Binder edits against a PqqD family protein: problems and solutions

The target is a PqqD family protein from Ignavibacteria, and the binder is a nanobody.

Target sequence: MNRLNKLAVNSEGFIFDPTTGDSYTVNPTGLFIINSLREGKEIDQIAEELSKEFEETPEEISSDISDFITHLNTYNIY
Starting nanobody: QVQLVESGGGLVQPGRSLRLSCAASGYISSSSIMAWYRQAPGKQRELVASIINDYLMIYADSVKGRFTISRDNGKNTVYLQMNSLKPEDTAVYYCNVDGSDYWGQGTQVTVSS

Structure prediction before any mutation:
Amino acid sequence: MNRLNKLAVNSEGFIFDPTTGDSYTVNPTGLFIINSLREGKEIDQIAEELSKEFEETPEEISSDISDFITHLNTYNIY
Amino acid sequence: QVQLVESGGGLVQPGRSLRLSCAASGYISSSSIMAWYRQAPGKQRELVASIINDYLMIYADSVKGRFTISRDNGKNTVYLQMNSLKPEDTAVYYCNVDGSDYWGQGTQVTVSS
């Protein structure tokens, strides 16, 4: 189940989870990743888009995003 | 085993700012969770701020809007910028990686008029 669709996310990177009452802050890259996942984009798509702005390869960025999602699961955000 | 050394603490008046640093020895993955905790006399150690994969930050309610956690990827260093300090922020501040059992001596922050 994609719990990200239930999050309240604003353009400044503030995130509120109404199911837990918790709030979070993301930087611009994190905001892009969160919003892209909420839109249903695949990790590889997100990584390709980010690779245009970073020196990392799309493969390296995909790995970083996968690790991030794993941590989000640990915190019951994803 | 990674060793962590906290620094930057001091005695300051209310309303002032401090920047804490935590230098890590050894390798710390960019995917690691780094955090600041604090412990006041007679109280349990509490989470102040966490940074996850350099993308997401979590703050204790008591410090939101005043404290900022950040990380220098190239230096294995995490920072805590503490603005608008209050007497209730007085504590020993510790950094931590991935929730490990290792805790250094910390750095004392004292906010008093």

Residues are numbered sequentially along each chain as shown, not by an antibody scheme. The structures are computed, and every verdict on binding is likewise a prediction, drawn from how a modeled interface scores rather than from an experiment.

The binder meets the target mostly through CDR2, with help from CDR1. On the target, the site combines a strand (Tyr24, Thr25, Val26), the loop residue Asn27, a helix start (Thr29, Gly30, Ile33) and a long helix carrying Asp64, Asp67, Phe68, His71 and Tyr75. It is therefore greasy and aromatic in the middle, with acidic residues along one side. In the starting model, binder Leu56 and Tyr55 cover much of the greasy part, Ile52 and Ile58 lie beside them, and Asn53 and Ser31 reach the long helix.

Each mutant below is compared with the baseline, meaning the best design so far. The starting nanobody is the first baseline.

1. Problem: Asp54 sits in CDR2, near the target's loop. What happens when D54N removes its negative charge but keeps its size? Solution: D54N is predicted to be tolerated, with no real change, and the baseline stays as it is. Asp54 holds target Asn27 through a backbone hydrogen bond, and Asn54 keeps that bond. Since the side chain does not make this contact, its charge probably matters little here.

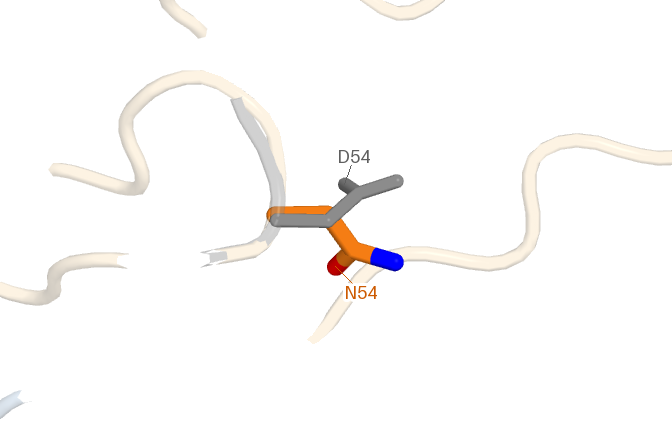
D54N, with the old side chain in gray and the new one in orange; target residues would be blue, but none is close enough to be drawn. The close-ups each come from a single predicted structure, whose polar contacts are dashed; the description keeps to bonds found in a majority of the models.

2. Problem: Tyr59 lies at the edge of CDR2. Does Y59H, a smaller and more polar ring, alter binding? Solution: Y59H ranks level with the baseline, which is kept. Tyr59 has only a marginal contact with target Thr25, and His59 has no steady contact at all. There is probably little here to lose.

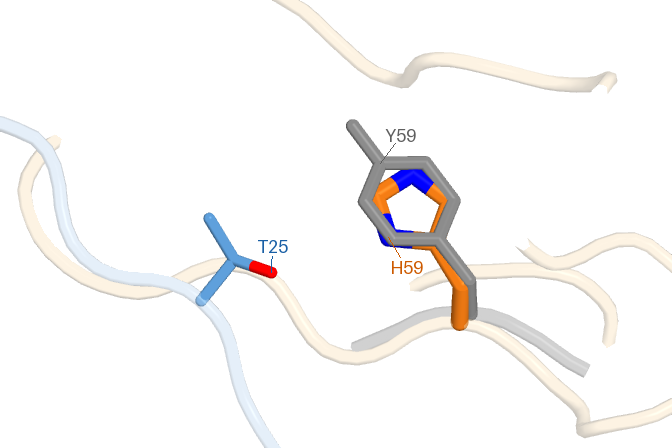
Y59H beside target Thr25.

3. Problem: Leu56 sits in the middle of CDR2. Can L56N put a polar amide there? Solution: L56N is a far poorer predicted binder, so the baseline keeps Leu56. Leucine rests on target Tyr24, Val26 and Phe68. With Asn56 the model finds no placement it can trust, so new contacts cannot be read. A likely reason is that a polar side chain suits this greasy surface badly.

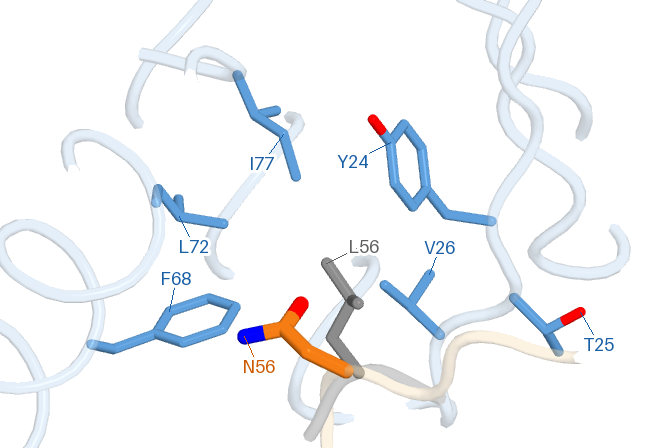
L56N, laid onto the earlier design's pose, near target Tyr24, Val26, Phe68 and Leu72.

4. Problem: What if the same position stays greasy but becomes longer and more flexible, as in L56M? Solution: L56M comes out ahead in the prediction and becomes the new baseline. Met56 keeps leucine's contacts with target Tyr24, Val26 and Phe68, and adds Leu72 and Tyr75 on the long helix. The longer hydrophobic side chain plausibly covers more of the greasy surface.

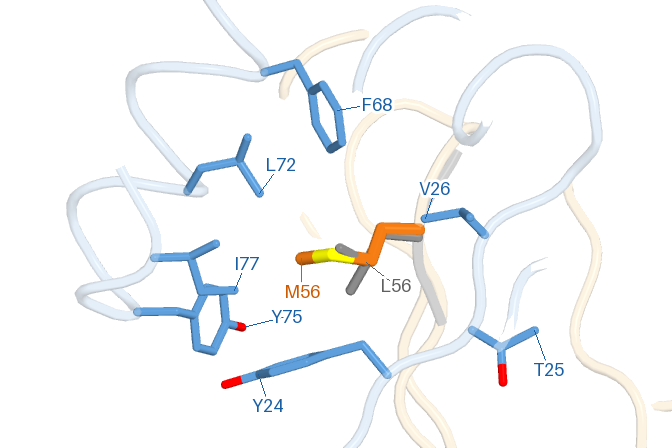
L56M among target Tyr24, Val26, Phe68, Leu72 and Tyr75.

5. Problem: Met57 is the next residue in CDR2, alongside the target's strand. How does M57H fare? Solution: M57H is predicted to be severely damaging, and the baseline is retained. Met57 pairs backbone to backbone with target Thr25 while its side chain lies against Thr25, Val26 and Asn27. The histidine mutant has no reliable modeled pose. Its more polar ring may be a poor substitute for methionine, though without a pose this stays tentative.

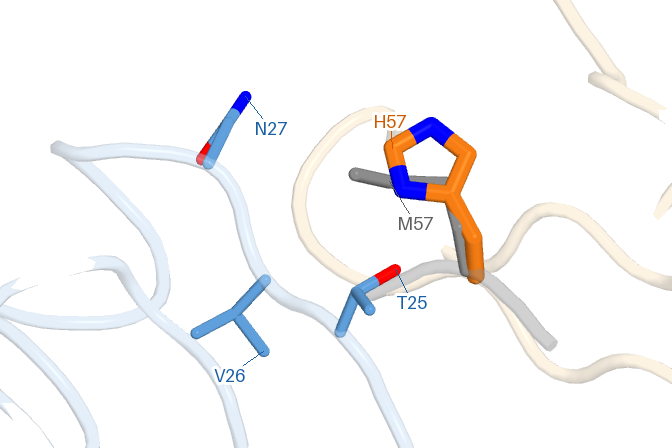
M57H near target Thr25, Val26 and Asn27.

6. Problem: Ser30 is in CDR1, near the acidic side of the site. What does S30D do by adding a negative charge? Solution: Predicted affinity is about the same for S30D, and the baseline does not change. Ser30 only brushes target Asp64, while Asp30 comes near Glu56, a residue of like charge. Some repulsion would be expected, yet the ranking shows no clear cost, and the contacts do not say why.

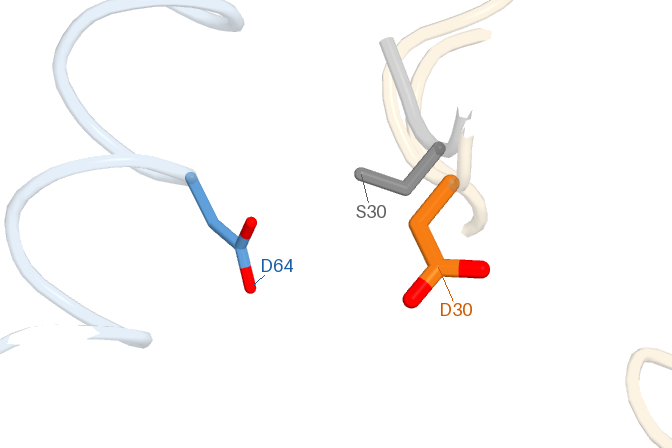
S30D beside target Asp64.

7. Problem: Ile33 in CDR1 faces the long helix. Is I33M, a longer greasy side chain, an improvement? Solution: I33M ranks lower, so Ile33 stays in the baseline. Isoleucine touches target His71, and Met33 touches both His71 and Tyr75. Elsewhere, binder Met57 loses its contact with target Val26. That loss may outweigh the local gain, but the contacts explain the result only in part.

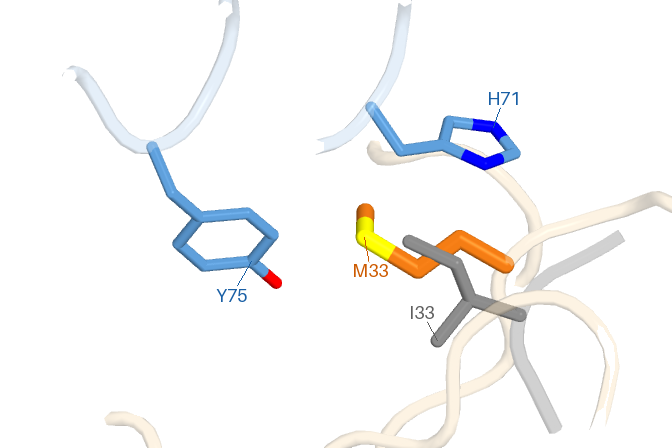
I33M beside target His71 and Tyr75.

8. Problem: Could position 57 accept a small amide instead, through M57N? Solution: M57N is a poorer predicted binder, and Met57 remains in the baseline. The methionine's pairing with target Thr25 and its packing against Thr25, Val26 and Asn27 are again the contacts at stake. No dependable pose emerges for Asn57. Losing a large hydrophobic side chain is a plausible cause, as it is for M57H.

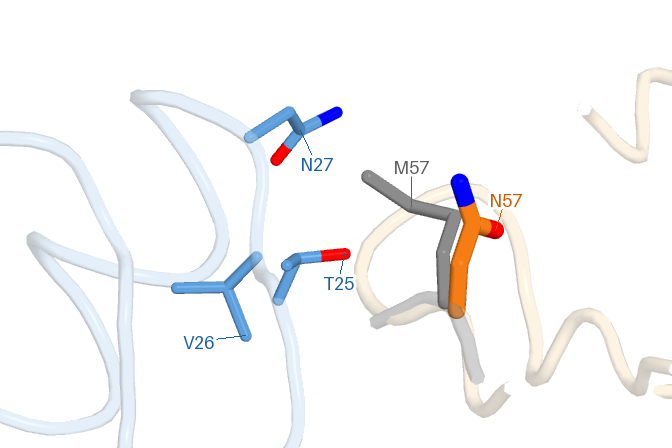
M57N near target Thr25, Val26 and Asn27.

9. Problem: Asn53 in CDR2 points at the long helix. What does N53Q change by lengthening the side chain and keeping its amide? Solution: N53Q ranks far higher and becomes the new baseline, alongside Met56. Asn53 lies against target Phe68 and hydrogen-bonds to His71. Gln53 instead hydrogen-bonds to the backbone of Asp64 and Phe68, and packs against Asp67, Phe68 and His71. The extra length probably lets the amide reach more of the helix.

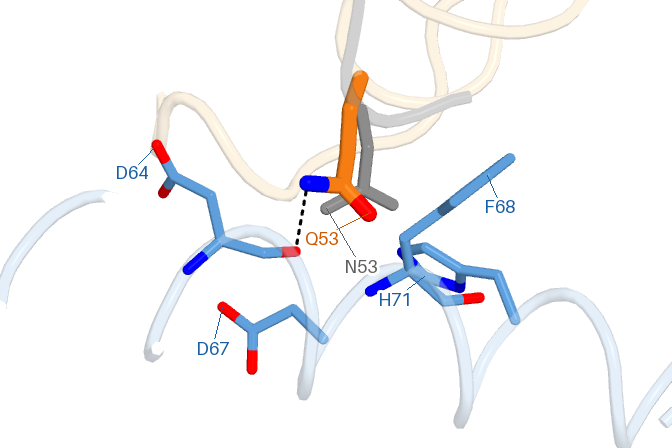
N53Q along target Asp64, Asp67, Phe68 and His71.

10. Problem: Tyr55 in CDR2 covers the start of the target's first helix. Can Y55I replace its ring with a branched greasy side chain? Solution: Y55I comes out behind in the prediction, so the baseline keeps Tyr55. Tyrosine packs against target Thr29, Gly30, Ile33 and Phe68, and pairs backbone to backbone with Asn27. Ile55 keeps the pairing but touches only Phe68 with its side chain. The lost coverage likely accounts for the drop.

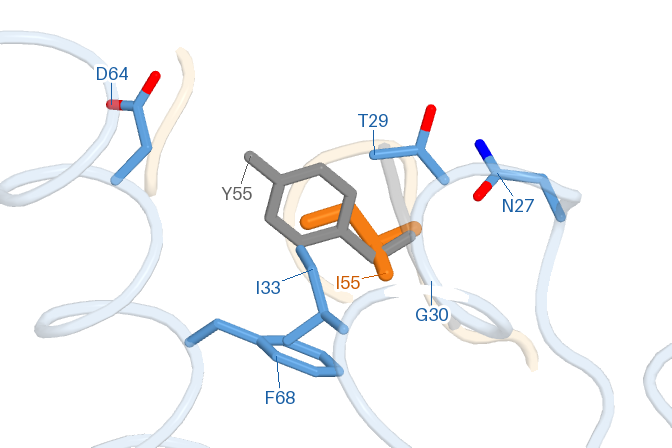
Y55I near target Asn27, Thr29, Gly30, Ile33 and Phe68.

11. Problem: Does Y55L, also greasy and without a ring, behave the same way? Solution: Y55L is predicted to be tolerated, ranking about equal to the baseline, which still carries Tyr55. Leu55 keeps the backbone pairing with target Asn27 and all of tyrosine's packing on Thr29, Gly30, Ile33 and Phe68. This suggests that hydrophobic coverage matters more here than aromaticity.

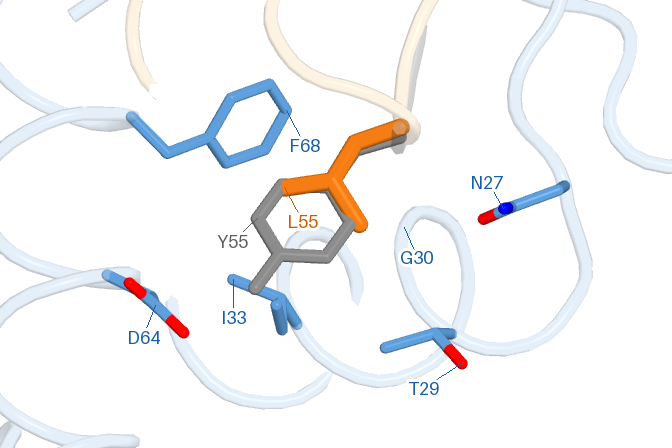
Y55L near target Asn27, Thr29, Gly30, Ile33 and Phe68.

12. Problem: Gln53 now lies near acidic residues. Would Q53K, with a positive charge, exploit them? Solution: Q53K is a far poorer predicted binder, and Gln53 stays in the baseline. Lys53 does form salt bridges with target Glu56 and Asp64, but glutamine's backbone hydrogen bonds and its packing on Phe68 and His71 disappear. The pose shifts: binder Leu47 and Ser50 gain contacts with Tyr75 and His71, while Ser31 loses Asp67 and His71. The new charge pairs apparently do not repay those losses.

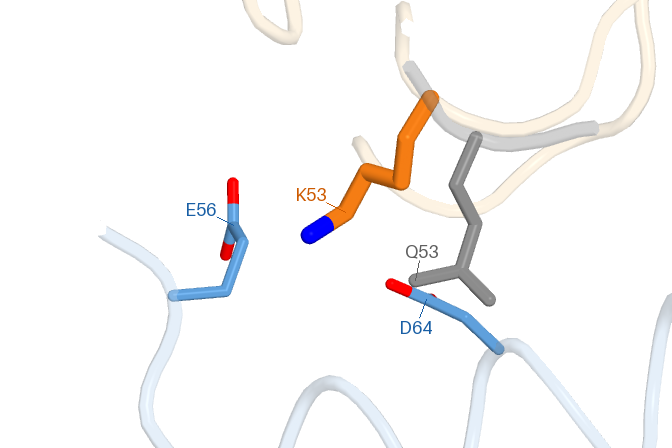
Q53K near target Glu56 and Asp64, with the old binder laid onto the new pose.

13. Problem: What if position 55 becomes small and polar, as in Y55T? Solution: Predicted affinity is far lower for Y55T, and the baseline holds. Thr55 keeps the backbone pairing with target Asn27 and its touch on Phe68, but loses Thr29, Gly30 and Ile33. Binder Gln53 also gives up its contacts with Asp67 and His71 and its hydrogen bond to the backbone of Phe68. Threonine is probably too small to cover this patch.

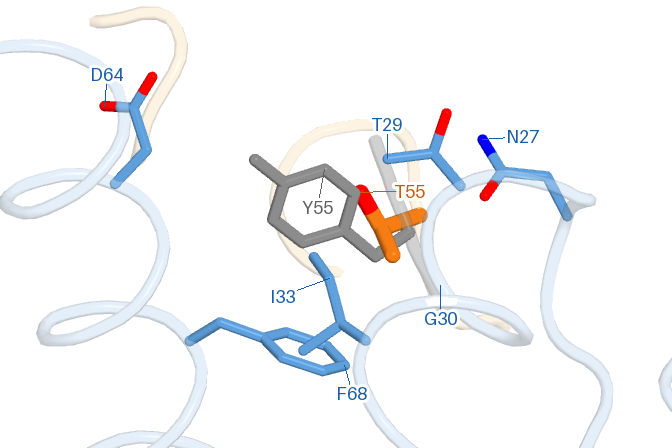
Y55T near target Asn27, Thr29, Gly30, Ile33 and Phe68.

14. Problem: Ser31 in CDR1 meets the acidic side of the long helix. How does S31D fare there? Solution: S31D is predicted to be damaging, so Ser31 remains in the baseline. Serine hydrogen-bonds to target Asp67, packs against it, and bonds to His71 through its own backbone. Asp31 keeps the packing and the backbone bond but loses the hydrogen bond to Asp67. Repulsion between two negative charges is the likely reason.

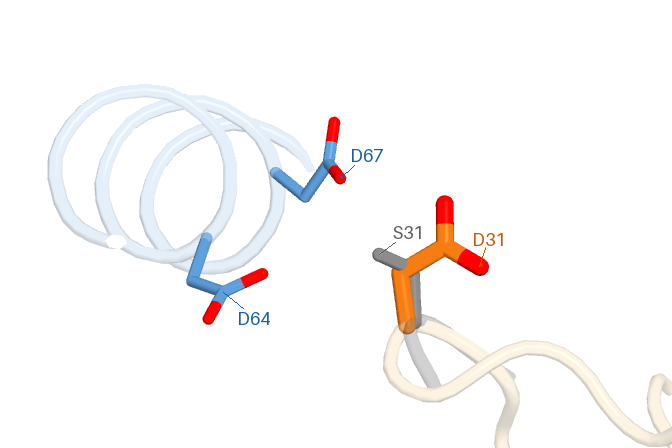
S31D facing target Asp64 and Asp67.

15. Problem: Ile58 in CDR2 sits between two target tyrosines. Does I58Y add useful aromatic surface? Solution: I58Y ranks lower than the baseline, which keeps Ile58. Isoleucine touches both Tyr24 and Tyr75 of the target, whereas Tyr58 touches only Tyr24. The larger, more polar ring probably fits less well between them.

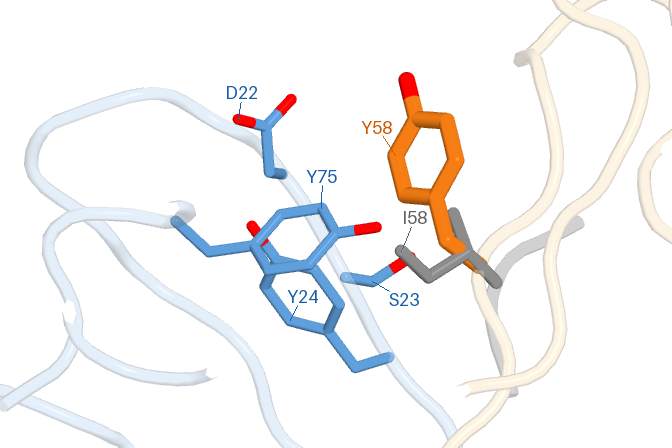
I58Y near target Tyr24 and Tyr75.

16. Problem: What follows when I33V trims CDR1 and M56F places a ring in CDR2, both at once? Solution: I33V + M56F comes out far behind in the prediction, and neither edit is kept. Val33 still touches target His71. Phe56 keeps Tyr24, Val26, Phe68 and Leu72 but exchanges Tyr75 for Ile77. Binder Gln53 loses its packing on Asp67 and His71, which may contribute to the drop. The two edits are not separated, so neither can be blamed alone.

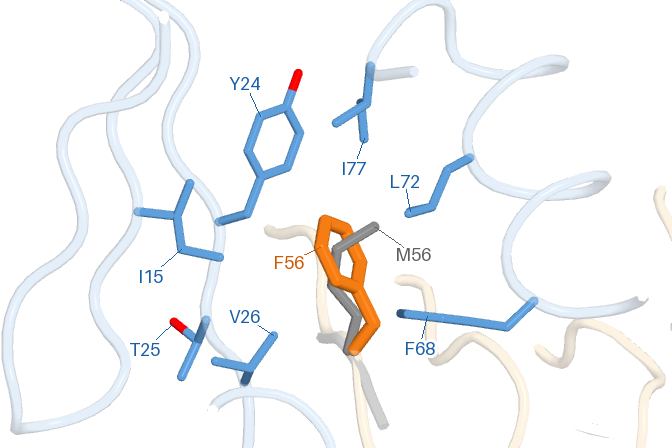
M56F among target Tyr24, Val26, Phe68, Leu72 and Ile77.

17. Problem: Ile52 in CDR2 lies against the long helix. Is there room for the bulkier ring of I52F? Solution: I52F is predicted to be highly damaging, and the baseline keeps Ile52. Phe52 still touches target Phe68 and His71 but trades Tyr75 for Asp67. The pose shifts: binder Tyr37 gains Tyr75 and Ile33 gains Asp67, while Ser31 loses both Asp67 and His71. The added bulk probably forces this rearrangement.

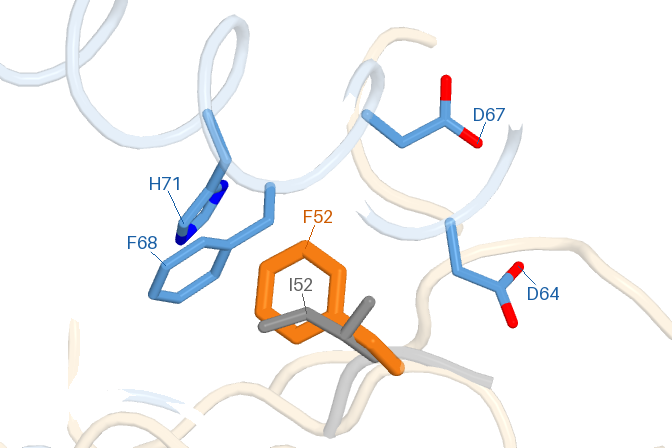
I52F near target Asp67, Phe68 and His71, with the old binder laid onto the new pose.

18. Problem: What if S30R brings a positive charge to CDR1 while D54N removes a negative one from CDR2? Solution: S30R + D54N is a better predicted binder, and both edits enter the baseline. Arg30 packs against target Asp64 and forms a salt bridge with it, where Ser30 barely made contact. Asn54 keeps the backbone hydrogen bond to Asn27. Opposite charges plausibly help at position 30. D54N alone made no real difference on an earlier baseline, but S30R is not tested alone, so the credit stays shared.

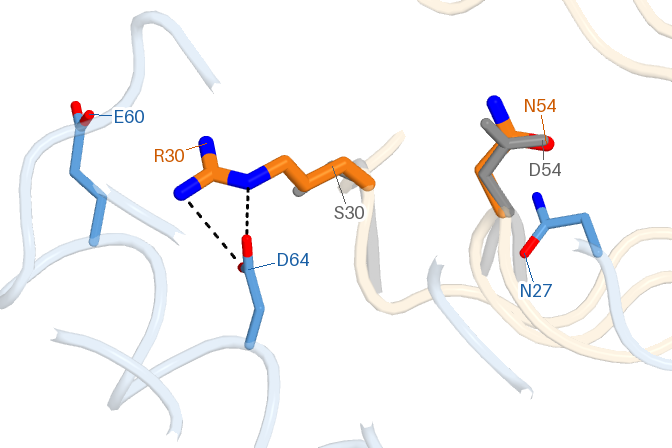
S30R + D54N near target Asn27, Glu60 and Asp64.

19. Problem: Can Ile33 in CDR1 give way to a polar side chain, as in I33Q? Solution: I33Q is predicted to be tolerated, ranking level with the baseline, which keeps Ile33. Isoleucine's packing on target His71 is gone, and Gln33 hydrogen-bonds to Tyr75 instead. One polar contact may roughly offset the lost greasy one.

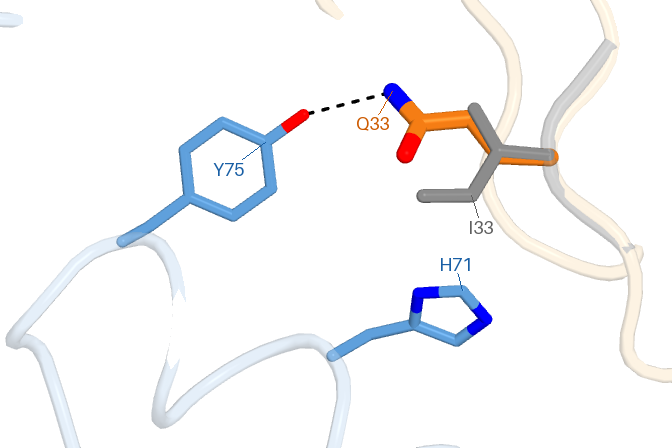
I33Q beside target His71 and Tyr75.

The best design carries S30R, N53Q, D54N and L56M, and is a far better predicted binder than the starting nanobody.

Final nanobody: QVQLVESGGGLVQPGRSLRLSCAASGYISRSSIMAWYRQAPGKQRELVASIIQNYMMIYADSVKGRFTISRDNGKNTVYLQMNSLKPEDTAVYYCNVDGSDYWGQGTQVTVSS

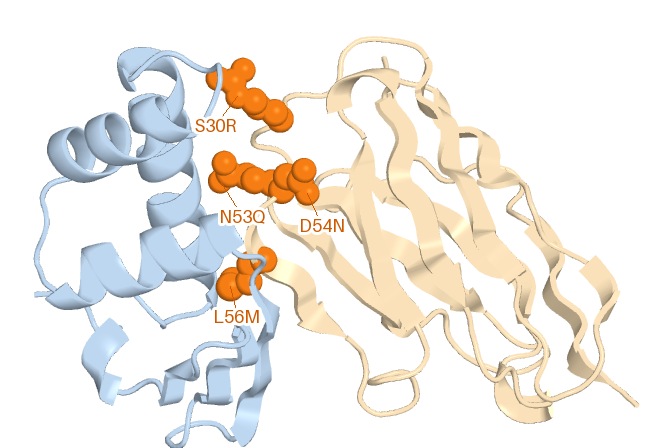
The whole final complex, with the target in pale blue, the binder in pale orange, and the side chains that differ from the start as orange spheres.

What does this target want from a binder? The predictions favor a greasy CDR2 core. Position 56 needs a flexible hydrophobic side chain, with methionine ahead of leucine and asparagine far behind; phenylalanine is doubtful, having been tried only together with I33V. Position 57 favors methionine over histidine or asparagine. Position 55 needs broad hydrophobic cover, which tyrosine and leucine supply, isoleucine supplies less well and threonine hardly at all. Isoleucine is favored at 52 and 58, where the larger rings tried rank lower.

Around that core, the long helix rewards well-placed polar groups. Position 53 favors glutamine, whose amide reaches the helix backbone; asparagine is poorer, and lysine poorer still despite its salt bridges. Position 31 favors serine over aspartate, beside target Asp67. Arginine at 30 looks promising opposite Asp64, though its benefit is seen only together with D54N, and aspartate there costs nothing clear. Position 33 accepts isoleucine or glutamine, but methionine ranks lower. Positions 54 and 59 tolerate the single edits tried.

What the predictions advise against is polar replacements at 56 and 57, small ones at 55, extra bulk at 52 and 58, and a negative charge at 31. They also warn that a new salt bridge is no gain if it costs the contacts already holding the helix.